# Mutating an antibody Fv against a YlxP-like protein

Target, YlxP-like protein: MSIGSLIIEAMIYNAQSLKQKRSVTKSVAARLKQRLNVSIAEINHQDVWQRTEWAIVSVSAEKKQAEKELQKAISILETYNDLEITNITWEWL

Starting Fv, numbered sequentially along each chain (H: heavy, L: light; target residues have no prefix): VH: QITLKESGPTLVKPTQTLTLTCTVSGFSLTNYGINWIRQPPGKALEWLGVIWPDGSTAYNAAFMSRLTITKDNSKNQVVLTMNNMDPVDTATYYCARGSPYLNYLRFPYWGQGTLVTVSS VL: DIQMTQSPSSLSASVGDRVTITCKASQDIDDYLAWYQQKPGKAPKLLIYDGNLRRTGVPDRFSGSGYGTDFTFTISSLQPEDIATYFCQQIYSTPPTFGQGTKLEIK

The two are predicted to dock like this:
């Protein structure tokens, strides 16, 4: 059994309100939950317009499968052209 | 705004060395790798190589004896050097930003490209 | 190196038509395939990640499917602005390799 996590810091360009930011962050969360077997939470910058920090967690019988799910989470984030990933930290249990 | 722009000579004589510079803005070279990709007229794209945030490189084996990719993080510049140019190396040369994830070489952001002609 | 073979090499279709382009990999690449649009004189534009993940801002009429060696790119209802060359790219292994492209024209 492997539990993997990503801590992702990102900028959301052109967000001029919390409503605009939440439109992006809600879309991200919905797509991740729809496409992948992961848990996601915003863990910092909740009240900042152009910044966010997520924790994304996957569990699988094997590390390779959990890693693949987390790699696809990064791929989904990269589909957003108004979103810039500024840091990624991986952790494994 | 994320931008990449290639600059350098547009005409090179056979046997000469090509030097192209990719200048980036809107992101840090300490967070993203920069790739060089070329497209001969009417032909498929060819990946040349990448320089990663830590400064390590990988090259396409077909070109690796002639290629060097270097960078200066503080100047936001990545430099491609390709030795011993031949007319078959005539192509549009692009720099492109890859994924922040090391194993993924797909390209959401490209420079405009620069056509390099190799002829006498 | 993994070779990517596209078909057809060129295609003529009417506005409103469903357009389908295929890409075949010389070995199993799971879903590690991207689709690009390239208009004349312009850099490629990444439309589809990982076989079927559409980039935000890309119209819903563009889609991708497939797994393993056989991949399909579809435009559900062709628009005049869709005139371009389309090509696939495998991202499974180094060197990443590209299909030769499919030139799409409007009748």
């Amino acid at each position: 059994m492997s539990i993997g996590s990503l801590i992702i810091e990102a900028m959301i360009y052109n967000a001029q309100s919390l409503k605009q930011k939440r439109s992006v962050t809600k879309s991200v969360a919905a797509r991740l939950k729809q496409r992948l077997n992961v848990s996601i939470a915003e863990i910092n910058h909740q009240d900042v317009w152009q910044r966010t920090e997520w924790a994304i967690v996957s569990v699988s019988a094997e590390k390779k499968q959990a890693e693949k799910e987390l790699q696809k989470a990064i791929s989904i984030l990269e589909t957003y052209n108004d979103l810039e990933i500024t840091n990624i930290t991986w952790e494994w249990l | 705004q994320i931008t990449l722009k290639e600059s350098g000579p547009t005409l090179v004589k056979p046997t000469q060395t090509l030097t192209l510079t990719c200048t980036v803005s809107g992101f840090s070279l300490t967070n993203y790798g920069i790739n060089w990709i070329r497209q001969p007229p009417g032909k498929a794209l060819e990946w040349l190589g990448v320089i990663w945030p830590d400064g390590s490189t990988a090259y396409n084996a077909a070109f690796m004896s002639r290629l060097t990719i270097t960078k200066d993080n503080s100047k936001n510049q990545v430099v491609l050097t390709m030795n011993n140019m031949d007319p078959v190396d005539t192509a549009t040369y692009y720099c492109a930003r890859g994924s922040p994830y090391l194993n993924y070489l797909r390209f959401p952001y490209w420079g405009q490209g620069t056509l390099v002609t190799v002829s006498s | 190196d993994i070779q990517m073979t596209q078909s057809p090499s060129s295609l003529s279709a009417s506005v409103g038509d469903r357009v389908t382009i295929t890409c075949k990999a010389s070995q199993d690449i799971d879903d590690y395939l991207a689709w690009y649009q390239q208009k004349p004189g312009k850099a490629p534009k990444l439309l589809i990640y990982d076989g079927n993940l559409r980039r935000t801002g890309v119209p819903d009429r563009f889609s991708g499917s497939g797994y393993g060696t056989d991949f399909t790119f579809t435009i559900s209802s062709l628009q005049p602005e869709d005139i371009a060359t389309y090509f696939c790219q495998q991202i499974y292994s180094t060197p990443p390799t590209f299909g030769q492209g499919t030139k799409l024209e409007i009748k």

None of these antibodies has been made or assayed; all structures and binding effects are predictions.

## Step 1: H:R106→N/L:L53→S/L:R55→L

The prediction for H:R106→N/L:L53→S/L:R55→L is a large loss of affinity. In the starting design, H:R106 of CDR-H3 forms a salt bridge with E78 and a hydrogen bond with S75. In CDR-L2, L:L53 rests against R35 and I76, and L:R55 against T79. The variant cannot be placed reliably on the target, and no single mutation can be blamed. The start remains the parent sequence.

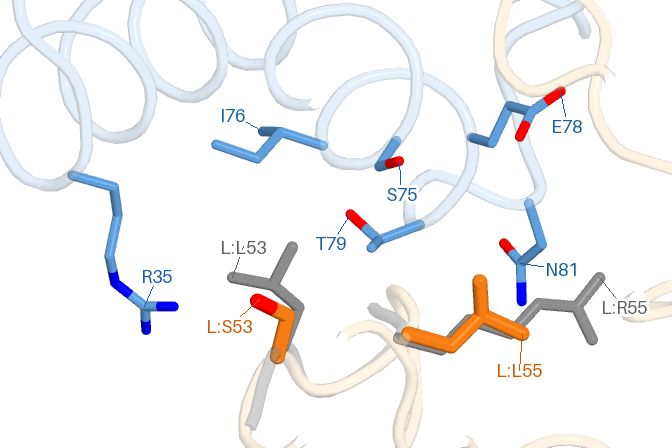
L:L53→S/L:R55→L overlaid on the earlier pose near R35, I76 and T79, with old side chains gray, new ones orange and target residues blue. In every panel, a dashed line is a polar contact in that particular model; a bond that most other predictions lack is treated as absent in the text.

## Step 2: L:R54→Q

Versus the parent sequence, the L:R54→Q variant is predicted to bind about equally well. This CDR-L2 residue hydrogen-bonds to R31 through its backbone before and after, which may explain the tolerance. Nearby L:N52 gains a hydrogen bond to R35, but the mutation is not kept.

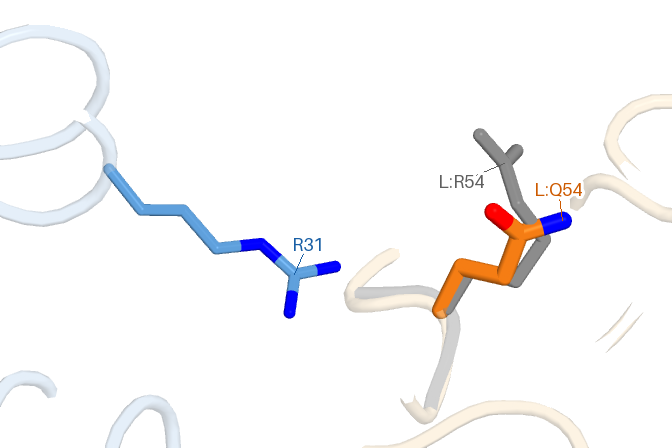
L:R54→Q beside R31.

## Step 3: H:G26→Y/H:G98→S/L:N52→D

H:G26→Y/H:G98→S/L:N52→D is expected to make the Fv a more potent binder. L:N52 only grazes R35, whereas L:D52 forms a salt bridge with this helical arginine. Neither new heavy-chain residue holds a steady contact, and H:L102 replaces H:Y104 against Q71. The charge pair is a plausible cause, although it is not tested alone. All three mutations enter the parent sequence.

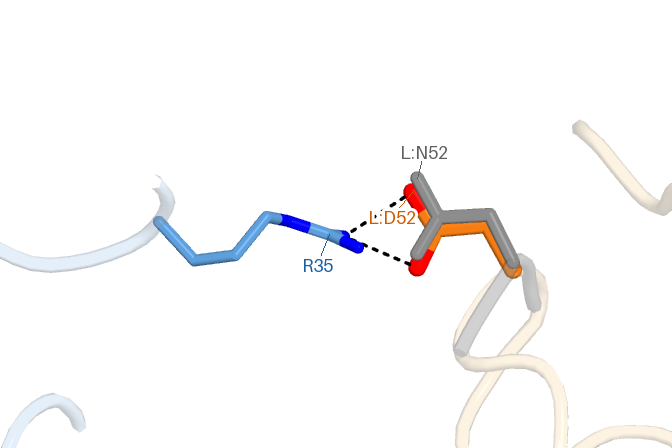
L:N52→D beside R35.

## Step 4: L:R54→Q

In this background, the computed effect of L:R54→Q is to strengthen binding. L:R54 now only brushes R31 and T79. With glutamine, the backbone hydrogen bond to R31 returns, and L:L53 adds packing against S75. Since the same mutation is neutral in step 2, its value seems to depend on the surrounding sequence. It is carried forward.

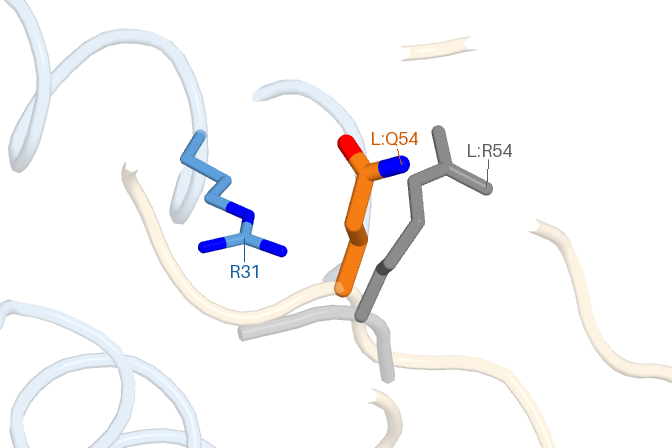
L:R54→Q with R31.

## Step 5: H:Y101→R/H:Y104→F/L:R55→A

H:Y101→R/H:Y104→F/L:R55→A is modelled as strongly affinity-reducing. In the parent sequence, H:Y101 lies against I85 and I88 and hydrogen-bonds to the strand backbone at I85 and T86. L:R55 hydrogen-bonds to N81, while H:Y104 scarcely reaches Q71. Arginine may be a poor substitute for a ring among isoleucines, and alanine cannot reproduce the N81 bond, but the variant yields no dependable structure to check. It is discarded.

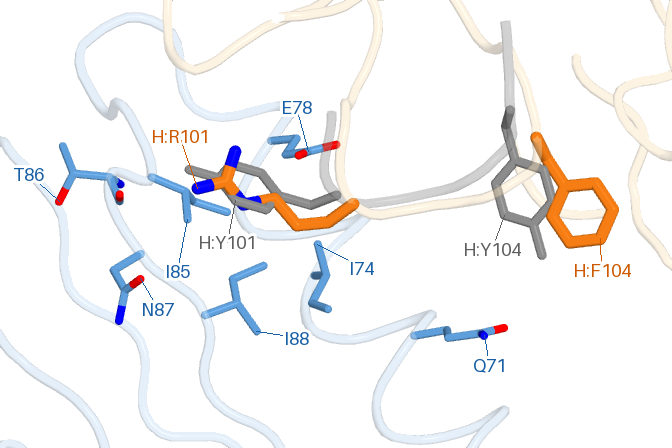
H:Y101→R/H:Y104→F near Q71, I85, T86 and I88.

## Step 6: H:S99→R/H:L102→M/L:Q54→T

Compared with the parent sequence, H:S99→R/H:L102→M/L:Q54→T gives the weaker predicted binder. In CDR-H3, H:R99 replaces serine's hydrogen bond to E78 with a salt bridge. However, H:M102 loses leucine's packing against Q71, I74 and S75, and H:Y101 lets go of I85 and T86. L:T54 retains the backbone bond to R31. The lost fit apparently outweighs the new charge pair, and the mutations are dropped.

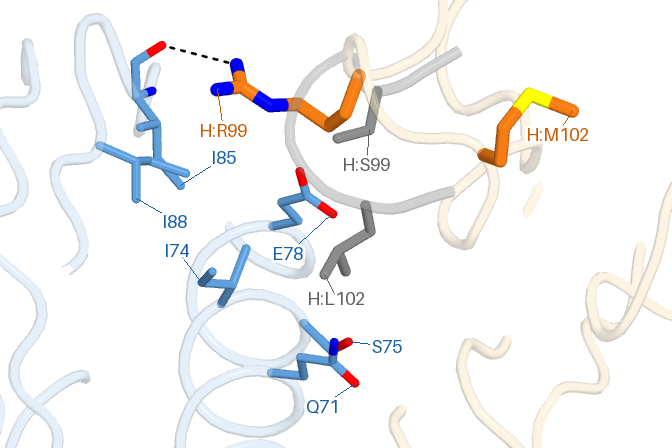
H:S99→R/H:L102→M near Q71, I74, S75, E78 and I85.

## Step 7: H:Y26→G/L:Q54→R/L:R55→Y

H:Y26→G/L:Q54→R/L:R55→Y is predicted to leave the Fv less potent at binding. The first two mutations restore starting residues without altering their own contacts. L:Y55 leans on T79 instead of bonding to N81. Elsewhere, H:N103 engages Q71 in place of H:L102, and H:Y101 loses its bond to I85. With changes so scattered, the cause is uncertain. The parent sequence stands.

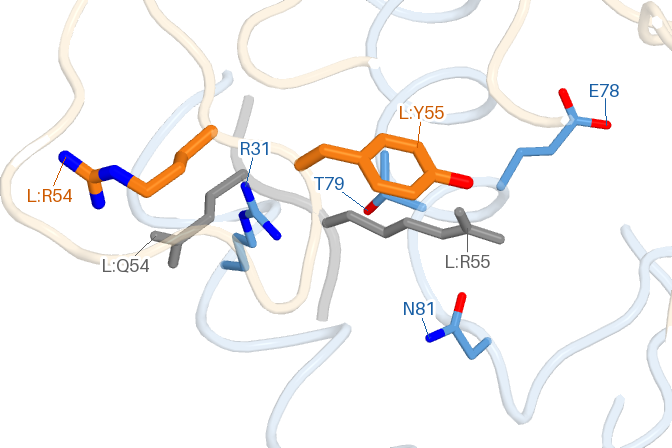
L:Q54→R/L:R55→Y near R31, E78, T79 and N81.

## Step 8: L:I91→Y

What L:I91→Y does to predicted binding is strengthen it. Neither isoleucine nor tyrosine at this CDR-L3 position makes a lasting contact with the target, so the contacts do not explain the gain. The larger ring might support neighbouring loops, but that is conjecture. The mutation joins the parent sequence.

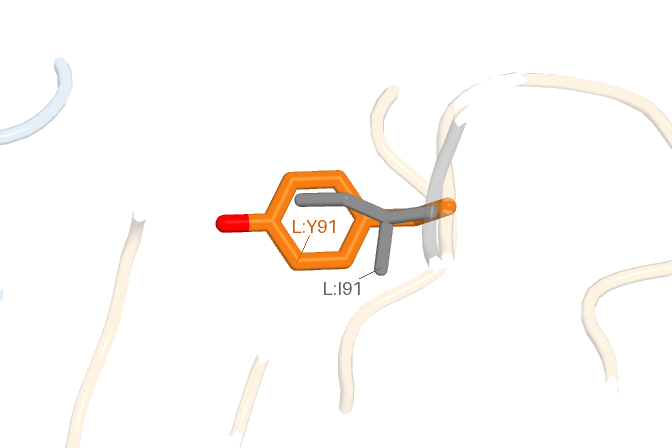
L:I91→Y, with no target residue close enough to draw.

## Step 9: H:Y32→F

H:Y32→F is computed to be roughly affinity-neutral. Removing the hydroxyl from this CDR-H1 residue ends its hydrogen bond to E84, but the ring settles against that glutamate instead. H:Y101 also loses its bond to the I85 backbone. These bonds may contribute little, or the packing may compensate. Tyrosine is retained.

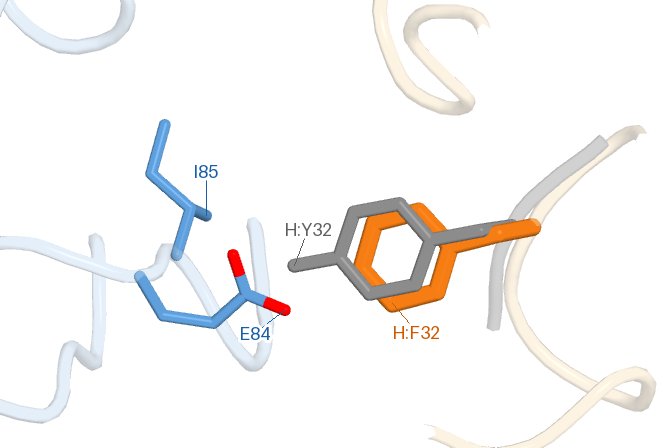
H:Y32→F beside E84 and I85.

## Step 10: H:R106→Y

Against the parent sequence, the H:R106→Y variant is expected to be by far the weaker binder. Arginine reaches both S75 and E78, about a helical turn apart, and tyrosine has no positive charge to offer E78. No credible pose emerges. This single mutation suggests that the arginine anchors the interface, and H:R106 stays.

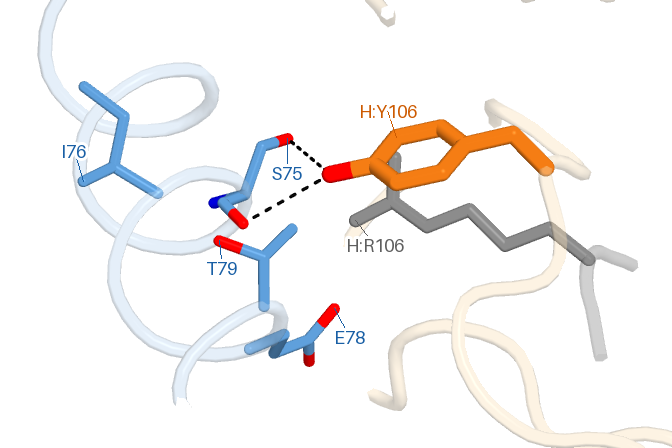
H:R106→Y near S75, I76, E78 and T79.

## Step 11: H:R106→N/L:D52→Y/L:L53→V

In the model, H:R106→N/L:D52→Y/L:L53→V renders the Fv a far less potent binder. The charges that pair with E78 and R35 both disappear, and valine shortens a side chain that spans R35, S75, I76 and T79. The new contacts cannot be established. Losing the arginine may be enough, judging by step 10, so the light-chain effects remain unclear. None is adopted.

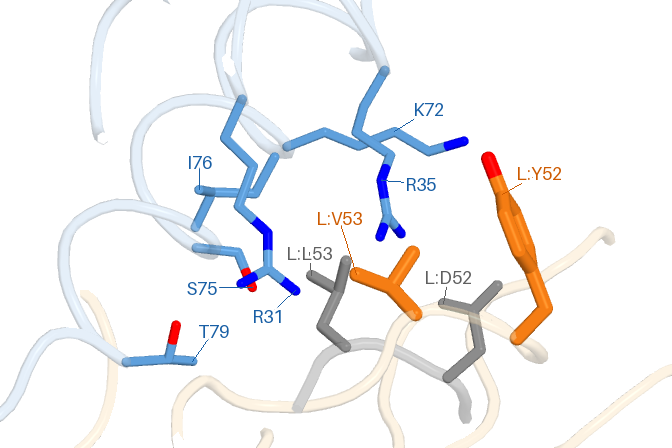
L:D52→Y/L:L53→V near R35, S75, I76 and T79.

## Step 12: H:R106→H

The predicted effect of H:R106→H is to weaken binding greatly, again leaving no trustworthy pose. Histidine can form hydrogen bonds, but it is shorter than arginine and mostly uncharged at neutral pH. Engaging S75 and E78 together probably requires reach and charge. The parent sequence is unchanged.

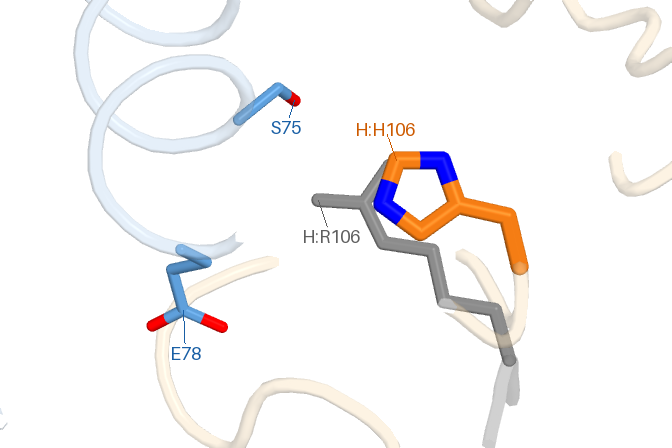
H:R106→H beside S75 and E78.

## Step 13: H:A58→G

The prediction for H:A58→G is essentially unchanged affinity. This CDR-H2 position has no steady target contact with or without its methyl group, which is consistent with the result. Alanine remains.

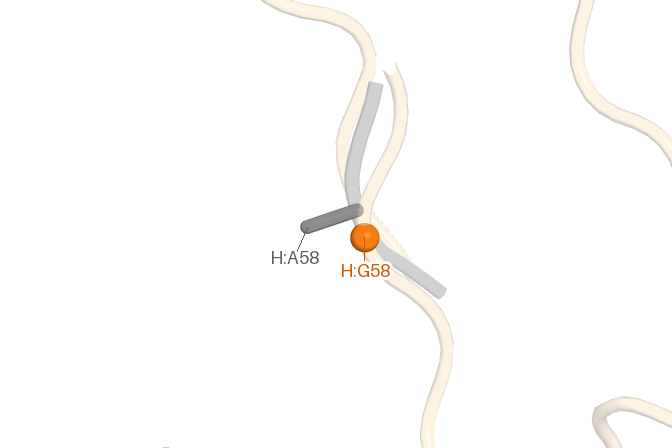
H:A58→G, with no target residue near enough to show.

## Step 14: H:Y104→L/L:Y49→H/L:D52→L

Relative to the parent sequence, H:Y104→L/L:Y49→H/L:D52→L is modelled as the weaker binder. At the framework position, L:H49 preserves packing against E78 and T79 but bonds to the backbone of S75 instead of E78. H:L104 gives up only marginal contacts. L:L52 loses the R35 salt bridge, a likely contributor that would agree with step 3. The variant is set aside.

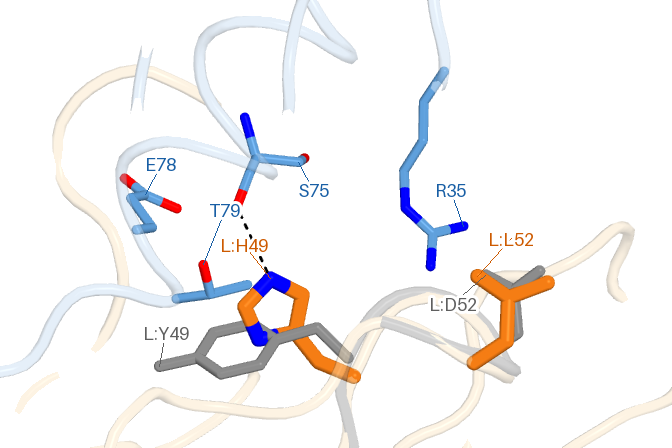
L:Y49→H/L:D52→L near R35, S75, E78 and T79.

## Step 15: H:S99→G/H:Y109→R/L:D31→I

H:S99→G/H:Y109→R/L:D31→I is expected to make binding far weaker. Glycine removes the hydroxyl that bonds to E78, and isoleucine removes the CDR-L1 salt bridge with K72. H:Y101 also loses its hold on I85 and T86. H:R109 gains a bond to the N81 backbone and H:P100 adds packing, but these apparently cannot replace the lost polar contacts. The parent sequence is kept.

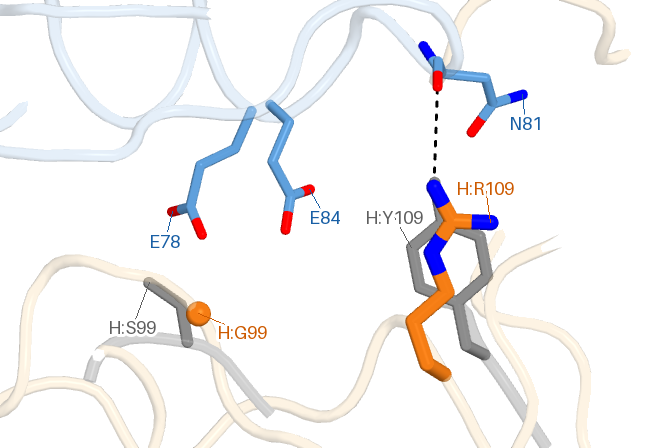
H:S99→G/H:Y109→R near E78, N81 and E84.

## Step 16: L:D50→T

What L:D50→T does to computed binding is weaken it sharply. This CDR-L2 aspartate pairs with K72 and hydrogen-bonds to S75, whereas neutral threonine merely skims S75. H:L102 also loses its packing there. New contacts from L:Y49 do not make up the difference, suggesting that the carboxylate matters. The mutation is rejected.

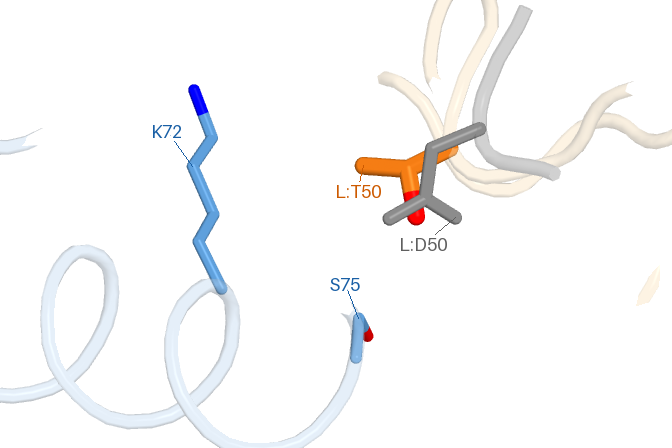
L:D50→T beside K72 and S75.

## The resulting design

The best design is that of step 8, carrying H:G26→Y/H:G98→S/L:N52→D/L:R54→Q/L:I91→Y. It is predicted to bind far better than the start, although confidence in its modelled interface is only moderate.

Final sequence: VH: QITLKESGPTLVKPTQTLTLTCTVSYFSLTNYGINWIRQPPGKALEWLGVIWPDGSTAYNAAFMSRLTITKDNSKNQVVLTMNNMDPVDTATYYCARSSPYLNYLRFPYWGQGTLVTVSS VL: DIQMTQSPSSLSASVGDRVTITCKASQDIDDYLAWYQQKPGKAPKLLIYDGDLQRTGVPDRFSGSGYGTDFTFTISSLQPEDIATYFCQQYYSTPPTFGQGTKLEIK

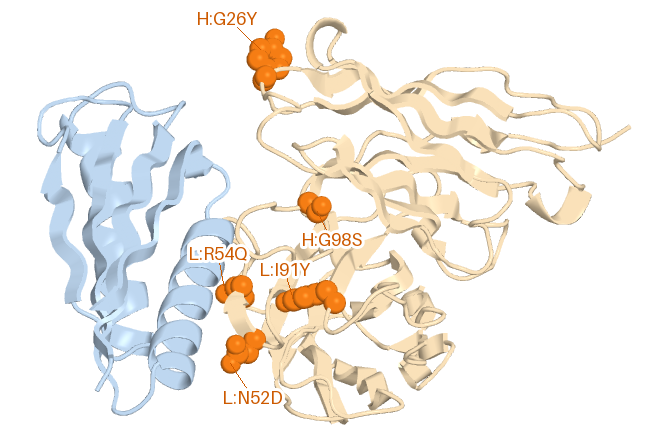
The final complex, with the target pale blue, the binder pale orange and side chains that differ from the start as orange spheres.

## What the predictions favor

The clearest preferences lie along the target helix bearing K72, S75 and E78. Single mutations support arginine at H:106, facing E78 and S75, and aspartate at L:50, facing K72 and S75.

Evidence from combined mutations is less direct. It favors acidic side chains at L:31 and L:52, opposite K72 and R35, and a small hydroxyl-bearing residue at H:99 for E78. Leucines at H:102 and L:53 cover helical surface, tyrosine at H:101 suits the I85–I88 strand, and arginine at L:55 reaches N81. H:R97 pairs with E84 and L:T56 grips T79–N81, though neither is varied. Tyrosine at L:91 helps without steady contact, and glutamine at L:54 helps in the background of step 3. H:32 accepts tyrosine or phenylalanine.

The predictions disfavor replacing H:R106 or neutralizing the light-chain aspartates that face K72 and R35. They also caution against adding an arginine for one new contact when the established fit of CDR-H3 is lost in the same variant.